# A nanobody interface on the Smr domain-containing protein of Alkalibaculum bacchi

A leucine in a loop just past the end of a strand was the most distinctive residue of this site on the Smr domain-containing protein from *Alkalibaculum bacchi*. Beside it lay strands bearing isoleucines and a valine, bordered by glutamates and arginines. The binder was a 123-residue nanobody, numbered here sequentially rather than by an antibody scheme. All structures and effects on binding were computed, and none was measured.

Target sequence: MDNSLEVDLHGMTVMEARSFLQKVFKNLSINITEVVVIHGNNRGDKLANMVRKDFKHKRIDRKILSLNGGITILRLKMDY

Starting nanobody: QVQLQESGGGLVQAGGSLRLSCAASGQTSGIYFMGWFRQAPGKEREFVALILLSTGSAYYADSVQGRFTISRDNAETTVYLQMNSLKPEDTAVYYCAAQVVRGSRISEPIVYWGQGTQVTVSS

Here is the predicted structure of the unmutated complex.
Amino acid sequence: MDNSLEVDLHGMTVMEARSFLQKVFKNLSINITEVVVIHGNNRGDKLANMVRKDFKHKRIDRKILSLNGGITILRLKMDY
Amino acid sequence: QVQLQESGGGLVQAGGSLRLSCAASGQTSGIYFMGWFRQAPGKEREFVALILLSTGSAYYADSVQGRFTISRDNAETTVYLQMNSLKPEDTAVYYCAAQVVRGSRISEPIVYWGQGTQVTVSS
């Protein structure tokens, strides 16, 4: 039941990462229940802020920031 | 409410190994992440390892990558930290943490902490 897709954004610019996430969500299987986004929390927080605050998609139900601040879980809506 | 109980700390020679355990009890169904942080005297508490309970995916601080392994026992909501190739620099009080998600919006982290277990690595 837990169908997770991991996405690692380390090393990308914010523009590259946003475009990459948009493509991931455009082609996202209906069976995926969450997207685990690895973005880091080092200097700047730019990737983290883009993922947490700026990135939007209709399938996203909620966002959960990890304890270490370097991972965001994008929980997806169930189709029922 | 979540209670965390750590065990497994102690004294070990450099190059040795220790395994820490953390058992969670109470309202554990809301826990998304469990992990370990450590605090050496005079230093801030620092991240060591984190595990996502839904998938078992593990994440590590750079300083322990390749030496430490976090794992879980789904049946008991218990996590373990296997610490290999220990160095004197790993000497610290190790704290278990559990992150619980509540509410209907982007969650503020609600974090429960254990009491800590001392790890001392002699040179």

That leucine, the target's Leu67, initially lay against nanobody Phe37, Leu50 and Gln99. CDR1 rested on the target's Ile64, Ser66, Ile73 and Arg75, CDR2 hydrogen-bonded to its Glu6 and Glu34, and CDR3 reached its Arg62. Each step applied swaps to the running best nanobody and was compared with it.

## The target's loop and neighbouring strands

Step 1 changed tyrosine 32 to phenylalanine, serine 57 to arginine and glutamine 99 to leucine, and the modelled interaction became much weaker. No reliable pose emerged. Gln99 in CDR3 had hydrogen-bonded to the backbone of the target's Leu65 and Leu67, which a leucine side chain cannot do. That loss was a plausible cause, though it was not tested alone.

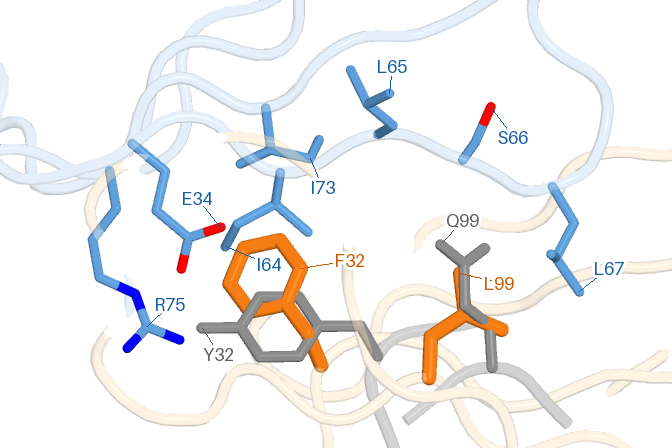
Tyrosine 32 to phenylalanine and glutamine 99 to leucine near target Ile64, Leu65, Leu67 and Arg75, with old side chains gray, new ones orange and target residues blue. In every panel, a dashed line is a polar contact in that particular model; the description keeps to bonds found in a majority of the models.

Swapping phenylalanine 33 to glutamine and serine 107 to glycine in step 2 left the modelled interaction about as strong as before. In CDR1, Phe33 had rested on the target's Ser66 and Ile73, whereas Gln33 lay against Ser66 and Leu67 and hydrogen-bonded to the Leu65 and Leu67 backbone. However, nanobody Gln99 lost part of its hold on that segment and Ser57 released target Glu6, so gains and losses may have cancelled. Position 107 contributed little in either form. The starting design remained the running best.

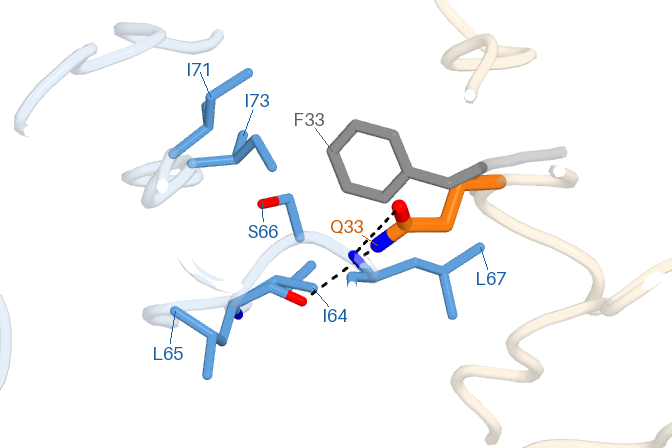
Phenylalanine 33 to glutamine beside target Leu65, Ser66, Leu67 and Ile73.

In step 3, leucine 50 to lysine and serine 54 to threonine, both in CDR2, sharply weakened the modelled interaction. The nanobody could not be placed with confidence. Leu50 had covered the target's Leu67 and Asn68, where a lysine might bury an unpaired charge. Ser54 had hydrogen-bonded to target Glu34, and threonine retained the hydroxyl but added bulk.

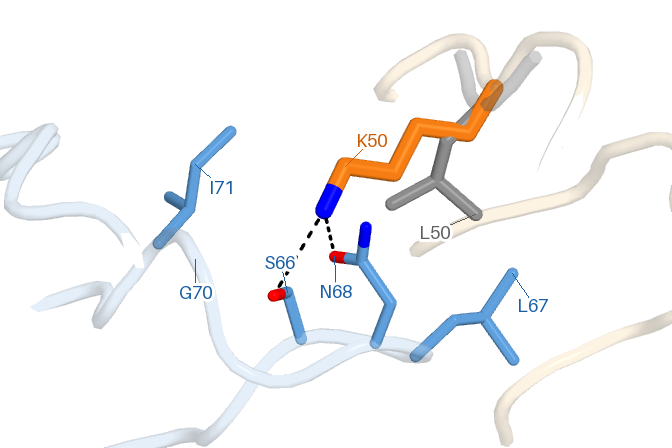
Leucine 50 to lysine beside target Ser66, Leu67 and Asn68.

Step 4 combined tyrosine 32 to phenylalanine, phenylalanine 33 to glutamine and threonine 55 to serine. The modelled interaction grew stronger, and this became the running best. Gln33 repeated the exchange of contacts seen in step 2. Phe32 kept the tyrosine's contacts with target Ile64 and Arg75 and also reached Ile73, perhaps covering nonpolar surface that Phe33 had vacated. Ser55, like the threonine, only grazed target Ser4 and Glu34. No swap could be credited individually.

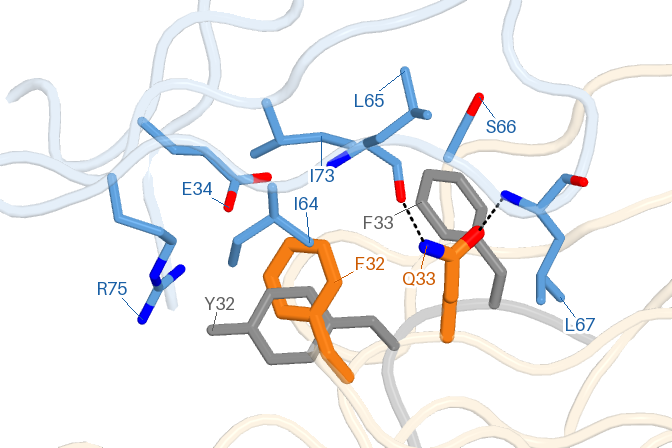
Phenylalanine 33 to glutamine and tyrosine 32 to phenylalanine beside target Ile64, Leu67, Ile73 and Arg75.

With glycine 35 to isoleucine and leucine 50 to glutamate, step 5 gave a far weaker modelled interaction. The pose was uncertain. Gly35 had just brushed the target's Leu67, possibly leaving no room for a side chain, while glutamate brought a charge to where Leu50 had met target Asn68.

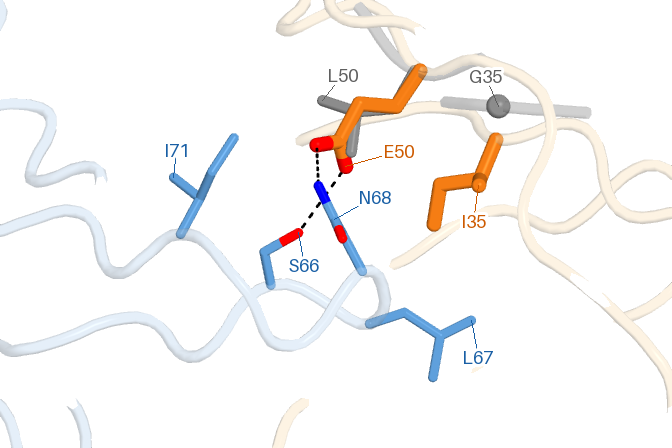
Leucine 50 to glutamate and glycine 35 to isoleucine near target Leu67 and Asn68.

## The target's first strand and loop backbone

Step 6 made a single swap, serine 57 to arginine, and the modelled interaction became much stronger. In the running best, this CDR2 serine had no lasting contact. The longer, positive arginine formed a salt bridge with the target's Glu6, lay against its Ser4 and hydrogen-bonded to that serine's side chain and backbone. Nanobody Tyr59 also gained contact with target Val36, and Arg105 with target Arg62. The swap was carried forward. Its presence in step 1 showed how a favourable change could be hidden by its companions.

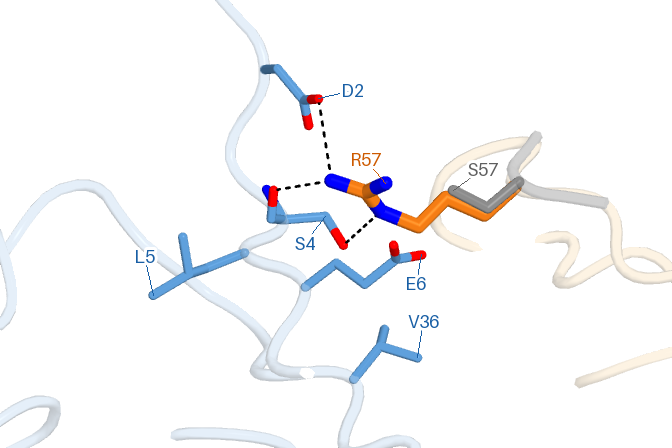
Serine 57 to arginine beside target Ser4, Leu5 and Glu6.

Glutamine 33 to histidine and methionine 34 to leucine followed in step 7, greatly weakening the modelled interaction. His33 hydrogen-bonded to the target's Ser66 but gave up the bonds to the Leu65 and Leu67 backbone, which apparently suited glutamine's flexible amide better. Leu34 lost the methionine's faint contact with target Leu67. Nanobody Gln99 regained contacts with the loop, but those that Tyr59 and Arg105 had just acquired disappeared.

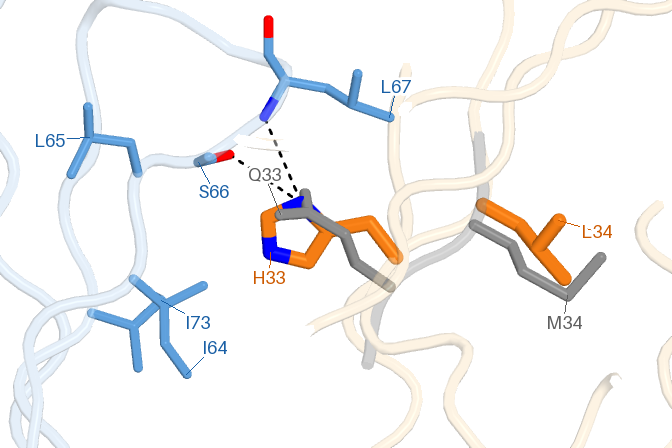
Glutamine 33 to histidine and methionine 34 to leucine near target Leu65, Ser66 and Leu67.

## CDR3 and the flanks of the site

In step 8, valine 101 to leucine and serine 107 to arginine strengthened the modelled interaction, and both entered the running best. Leu101 lay against the target's Arg62 and Ile64, as valine had, perhaps covering them more fully. Ser107 had made no stable contact, but Arg107 hydrogen-bonded to target Arg62 through its own backbone. Nanobody Arg105 switched from Arg62 to the backbone of target Asp61. The benefit could have come from packing, a reshaped CDR3 or both.

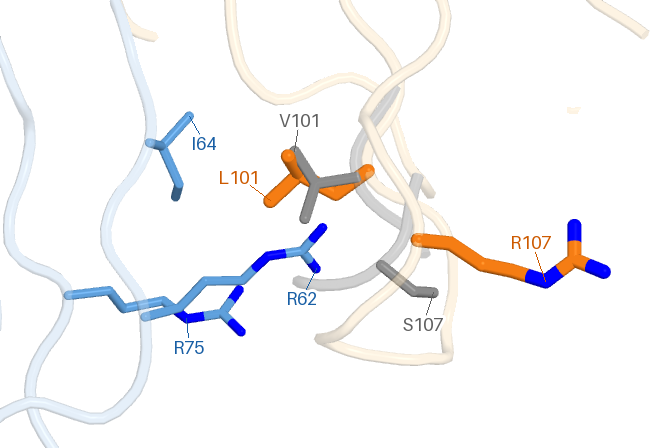
Valine 101 to leucine and serine 107 to arginine near target Arg62, Ile64 and Arg75.

Step 9 introduced tyrosine 59 to leucine and alanine 97 to leucine, and the modelled interaction was far weaker. No dependable pose was found. Tyr59 had hydrogen-bonded to the target's Glu6 while resting on Val36 and Ile71, a double role that leucine cannot fill. Leu97 may also have crowded target Leu67, which the alanine had only skimmed.

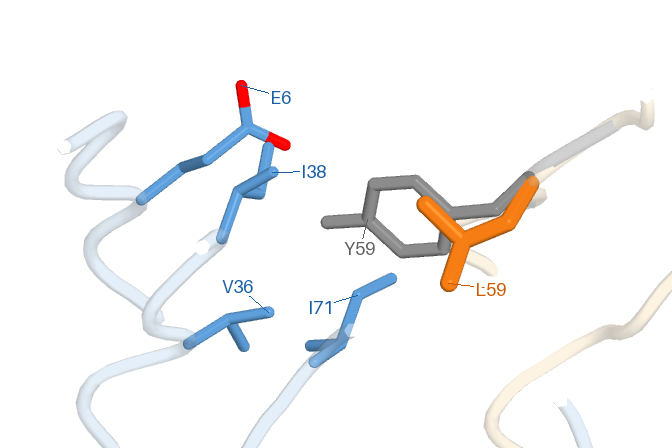
Tyrosine 59 to leucine, laid onto the earlier design's pose, beside target Glu6, Val36 and Ile71.

After leucine 52 to phenylalanine, serine 55 to alanine and leucine 101 to glutamate in step 10, the modelled interaction weakened greatly. The placement was unreliable, leaving several possible causes. Phenylalanine enlarged a side chain fitted against target Val36 and Ile73, alanine removed the hydroxyl that by then bonded to target Glu34, and glutamate put a charge beside target Ile64.

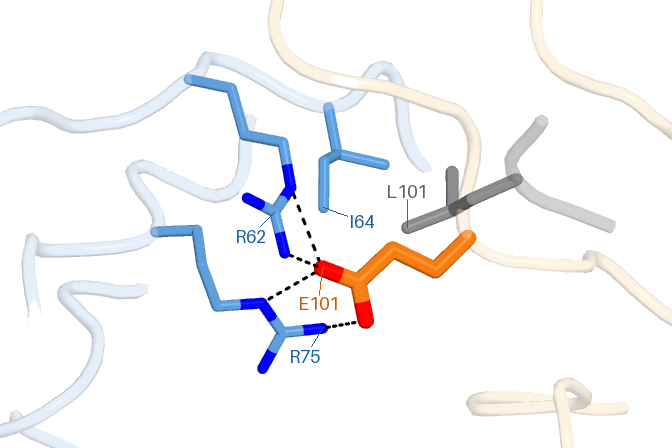
Leucine 101 to glutamate beside target Arg62, Ile64 and Arg75.

Step 11 changed glutamine 33 to phenylalanine, glycine 35 to tryptophan and leucine 101 to tryptophan. The modelled interaction became much weaker, and the pose was unresolved. Phe33 could not make glutamine's bonds to the target backbone, and the tryptophans may have been too bulky beside target Leu67 and Ile64.

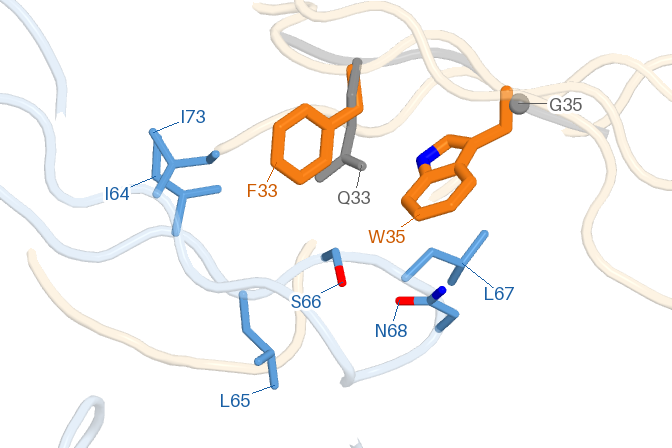
Glutamine 33 to phenylalanine and glycine 35 to tryptophan near target Leu65, Ser66 and Leu67.

Glutamine 33 to phenylalanine, glycine 56 to glutamate and leucine 101 to aspartate, in step 12, also made the modelled interaction far weaker. Asp101 formed salt bridges with the target's Arg62 and Arg75, Phe33 returned to target Ser66 and Ile73, and Glu56 found no steady partner. The pose shifted, and nanobody Phe32, Leu50 and Leu52 lost contact with target Ile73, Leu67 and Val36, respectively. The salt bridges and renewed Gln99 contacts apparently could not offset the lost packing and Gln33 bonds.

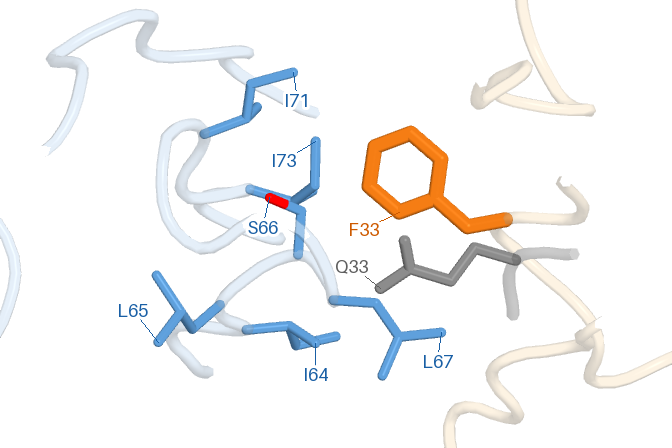
Glutamine 33 to phenylalanine beside target Ser66, Leu67 and Ile73.

## The CDR2 face

Step 13 combined leucine 50 to tyrosine, arginine 57 to leucine and leucine 101 to aspartate, and the modelled interaction weakened sharply. Tyr50 stayed on the target's loop and hydrogen-bonded to Ser66, while Asp101 paired with target Arg62. Leu57, however, only grazed target Ser4 and Val36, forfeiting arginine's polar bonds, and nanobody Leu52 and Tyr59 came away from Val36. Given step 6, losing Arg57 probably contributed.

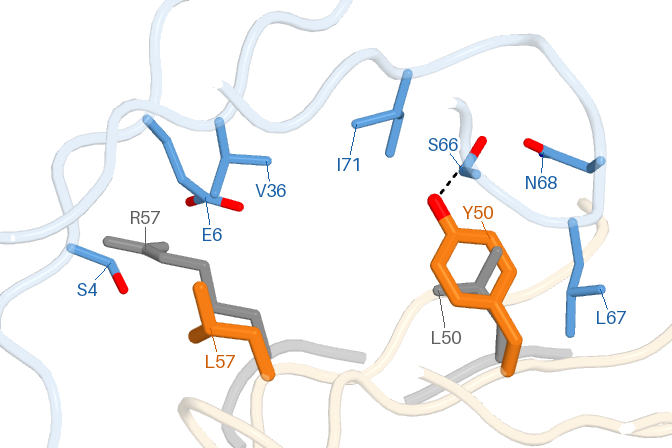
Arginine 57 to leucine and leucine 50 to tyrosine near target Ser4, Glu6, Ser66 and Leu67.

Step 14 restored starting residues through glutamine 33 to phenylalanine and arginine 57 to serine. A much weaker modelled interaction resulted, without a trustworthy pose. The swaps removed side chains bonded to both the target's loop and its first strand. Since the starting design had docked with Phe33 and Ser57, those losses did not fully explain the uncertain placement.

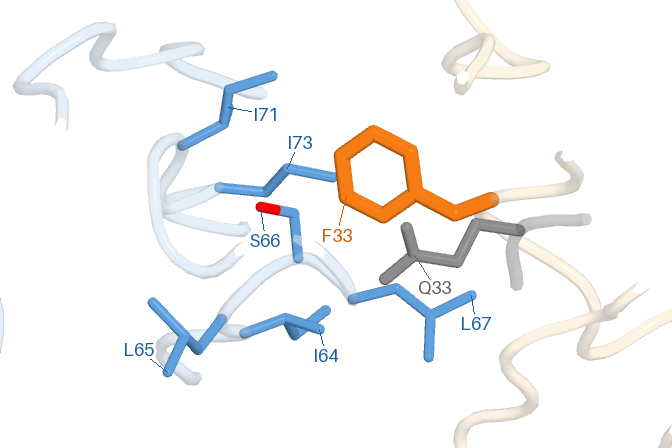
Glutamine 33 to phenylalanine near target Leu65, Ser66, Leu67 and Ile73.

In step 15, glycine 35 to asparagine and serine 55 to arginine left the modelled interaction far weaker. No clear binding orientation emerged. Arginine might have complemented the target's Glu34, but could have been too long to replace serine's close hydrogen bond. Asparagine added polar bulk beside target Leu67.

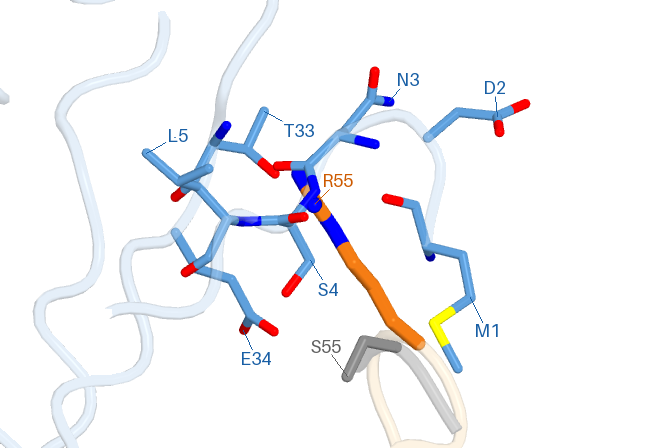
Serine 55 to arginine, laid onto the earlier design's pose, near target Ser4, Thr33 and Glu34.

Leucine 50 to methionine, arginine 57 to leucine and leucine 101 to arginine made up step 16, which greatly weakened the modelled interaction. The pose was again doubtful. Methionine was a mild change against target Leu67, but Leu57 could not pair with target Glu6, and Arg101 brought positive charge towards target Arg62.

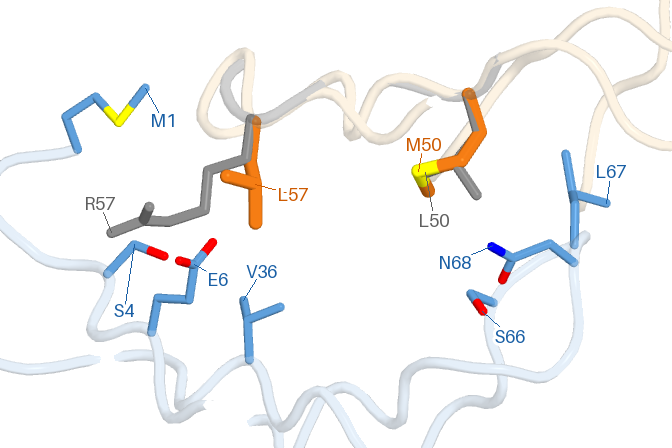
Arginine 57 to leucine and leucine 50 to methionine, laid onto the earlier design's pose, near target Ser4, Glu6 and Leu67.

## Around the target's Leu67 and Ile64

Step 17 paired glutamine 33 to phenylalanine with leucine 50 to asparagine, and the modelled interaction became much weaker. No convincing complex was obtained. Both swaps plausibly mismatched the target's Leu67: its polar backbone lost a hydrogen-bonding partner, and its nonpolar side chain lost a hydrophobic neighbour.

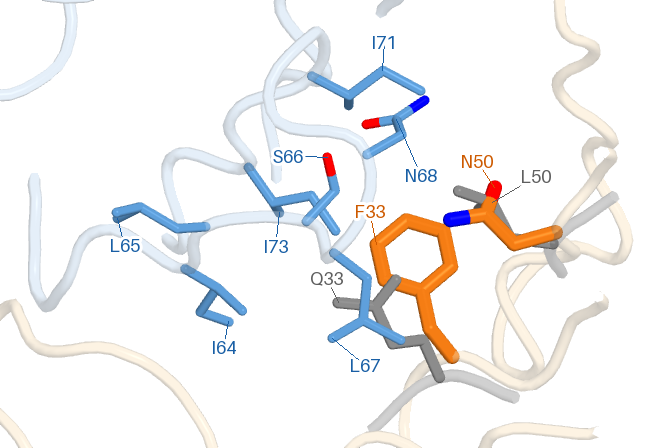
Glutamine 33 to phenylalanine and leucine 50 to asparagine near target Leu65, Leu67 and Asn68.

With phenylalanine 32 to glycine and arginine 102 to lysine in step 18, the modelled interaction got weaker. Glycine gave up the ring's packing on the target's Ile64 and Ile73. Lys102 only brushed target Arg62, to which the Arg102 backbone had bonded. Nanobody Gly103 picked up a bond to Arg62 and Ala97 reached target Leu67, but Arg105 and Arg107 lost their hydrogen bonds to the target. Lost packing and a rearranged CDR3 could each have contributed.

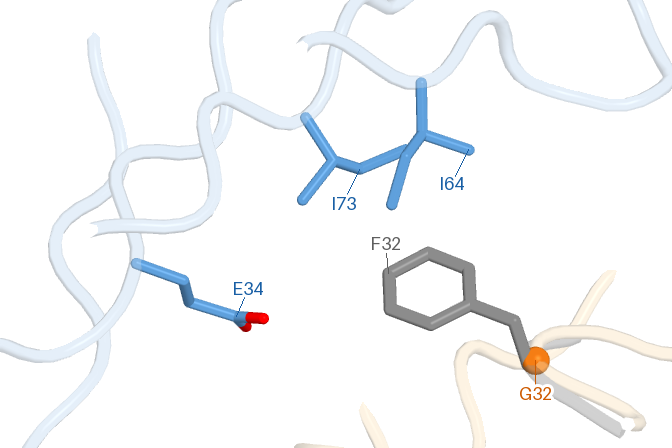
Phenylalanine 32 to glycine beside target Ile64 and Ile73.

## The interface as a whole

The best design overall came from step 8 and carried Phe32, Gln33, Ser55, Arg57, Leu101 and Arg107. Its modelled interaction was much stronger than that of the starting nanobody, and its interface was predicted with confidence.

Final nanobody: QVQLQESGGGLVQAGGSLRLSCAASGQTSGIFQMGWFRQAPGKEREFVALILLSSGRAYYADSVQGRFTISRDNAETTVYLQMNSLKPEDTAVYYCAAQVLRGSRIREPIVYWGQGTQVTVSS

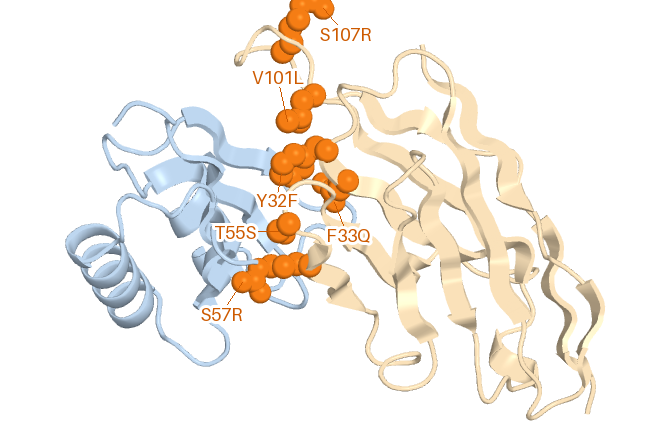
The whole final complex, with the target pale blue, the nanobody pale orange and side chains that differ from the start shown as orange spheres.

The predictions favoured nonpolar cover for the middle of the site. Nanobody Phe37, Phe47, Leu50 and Val111 met the target's Leu67 and Asn68, while Phe32, Leu52 and Leu101 covered its Val36, Ile64 and Ile73. The backbone around target Leu65 and Leu67 suited glutamine amides, supplied by nanobody positions 33 and 99.

At the edges, the predictions favoured matched polar groups. The clearest case was arginine at position 57, reaching the target's Ser4 and Glu6. Tyrosine at 59 also bonded to Glu6, and serines at 54 and 55 to target Glu34. The CDR3 backbone engaged target Arg62, and Arg105 formed a salt bridge with target Asp61.

The predictions disfavoured designs that replaced Leu50, enlarged Gly35, put charge or great bulk at 101, or removed Phe32's ring, Gln33 or Arg57. Those swaps always came with others, so each warning remained tentative. Overall, the modelled interaction was strongest when polar contacts were added without disturbing the nonpolar packing.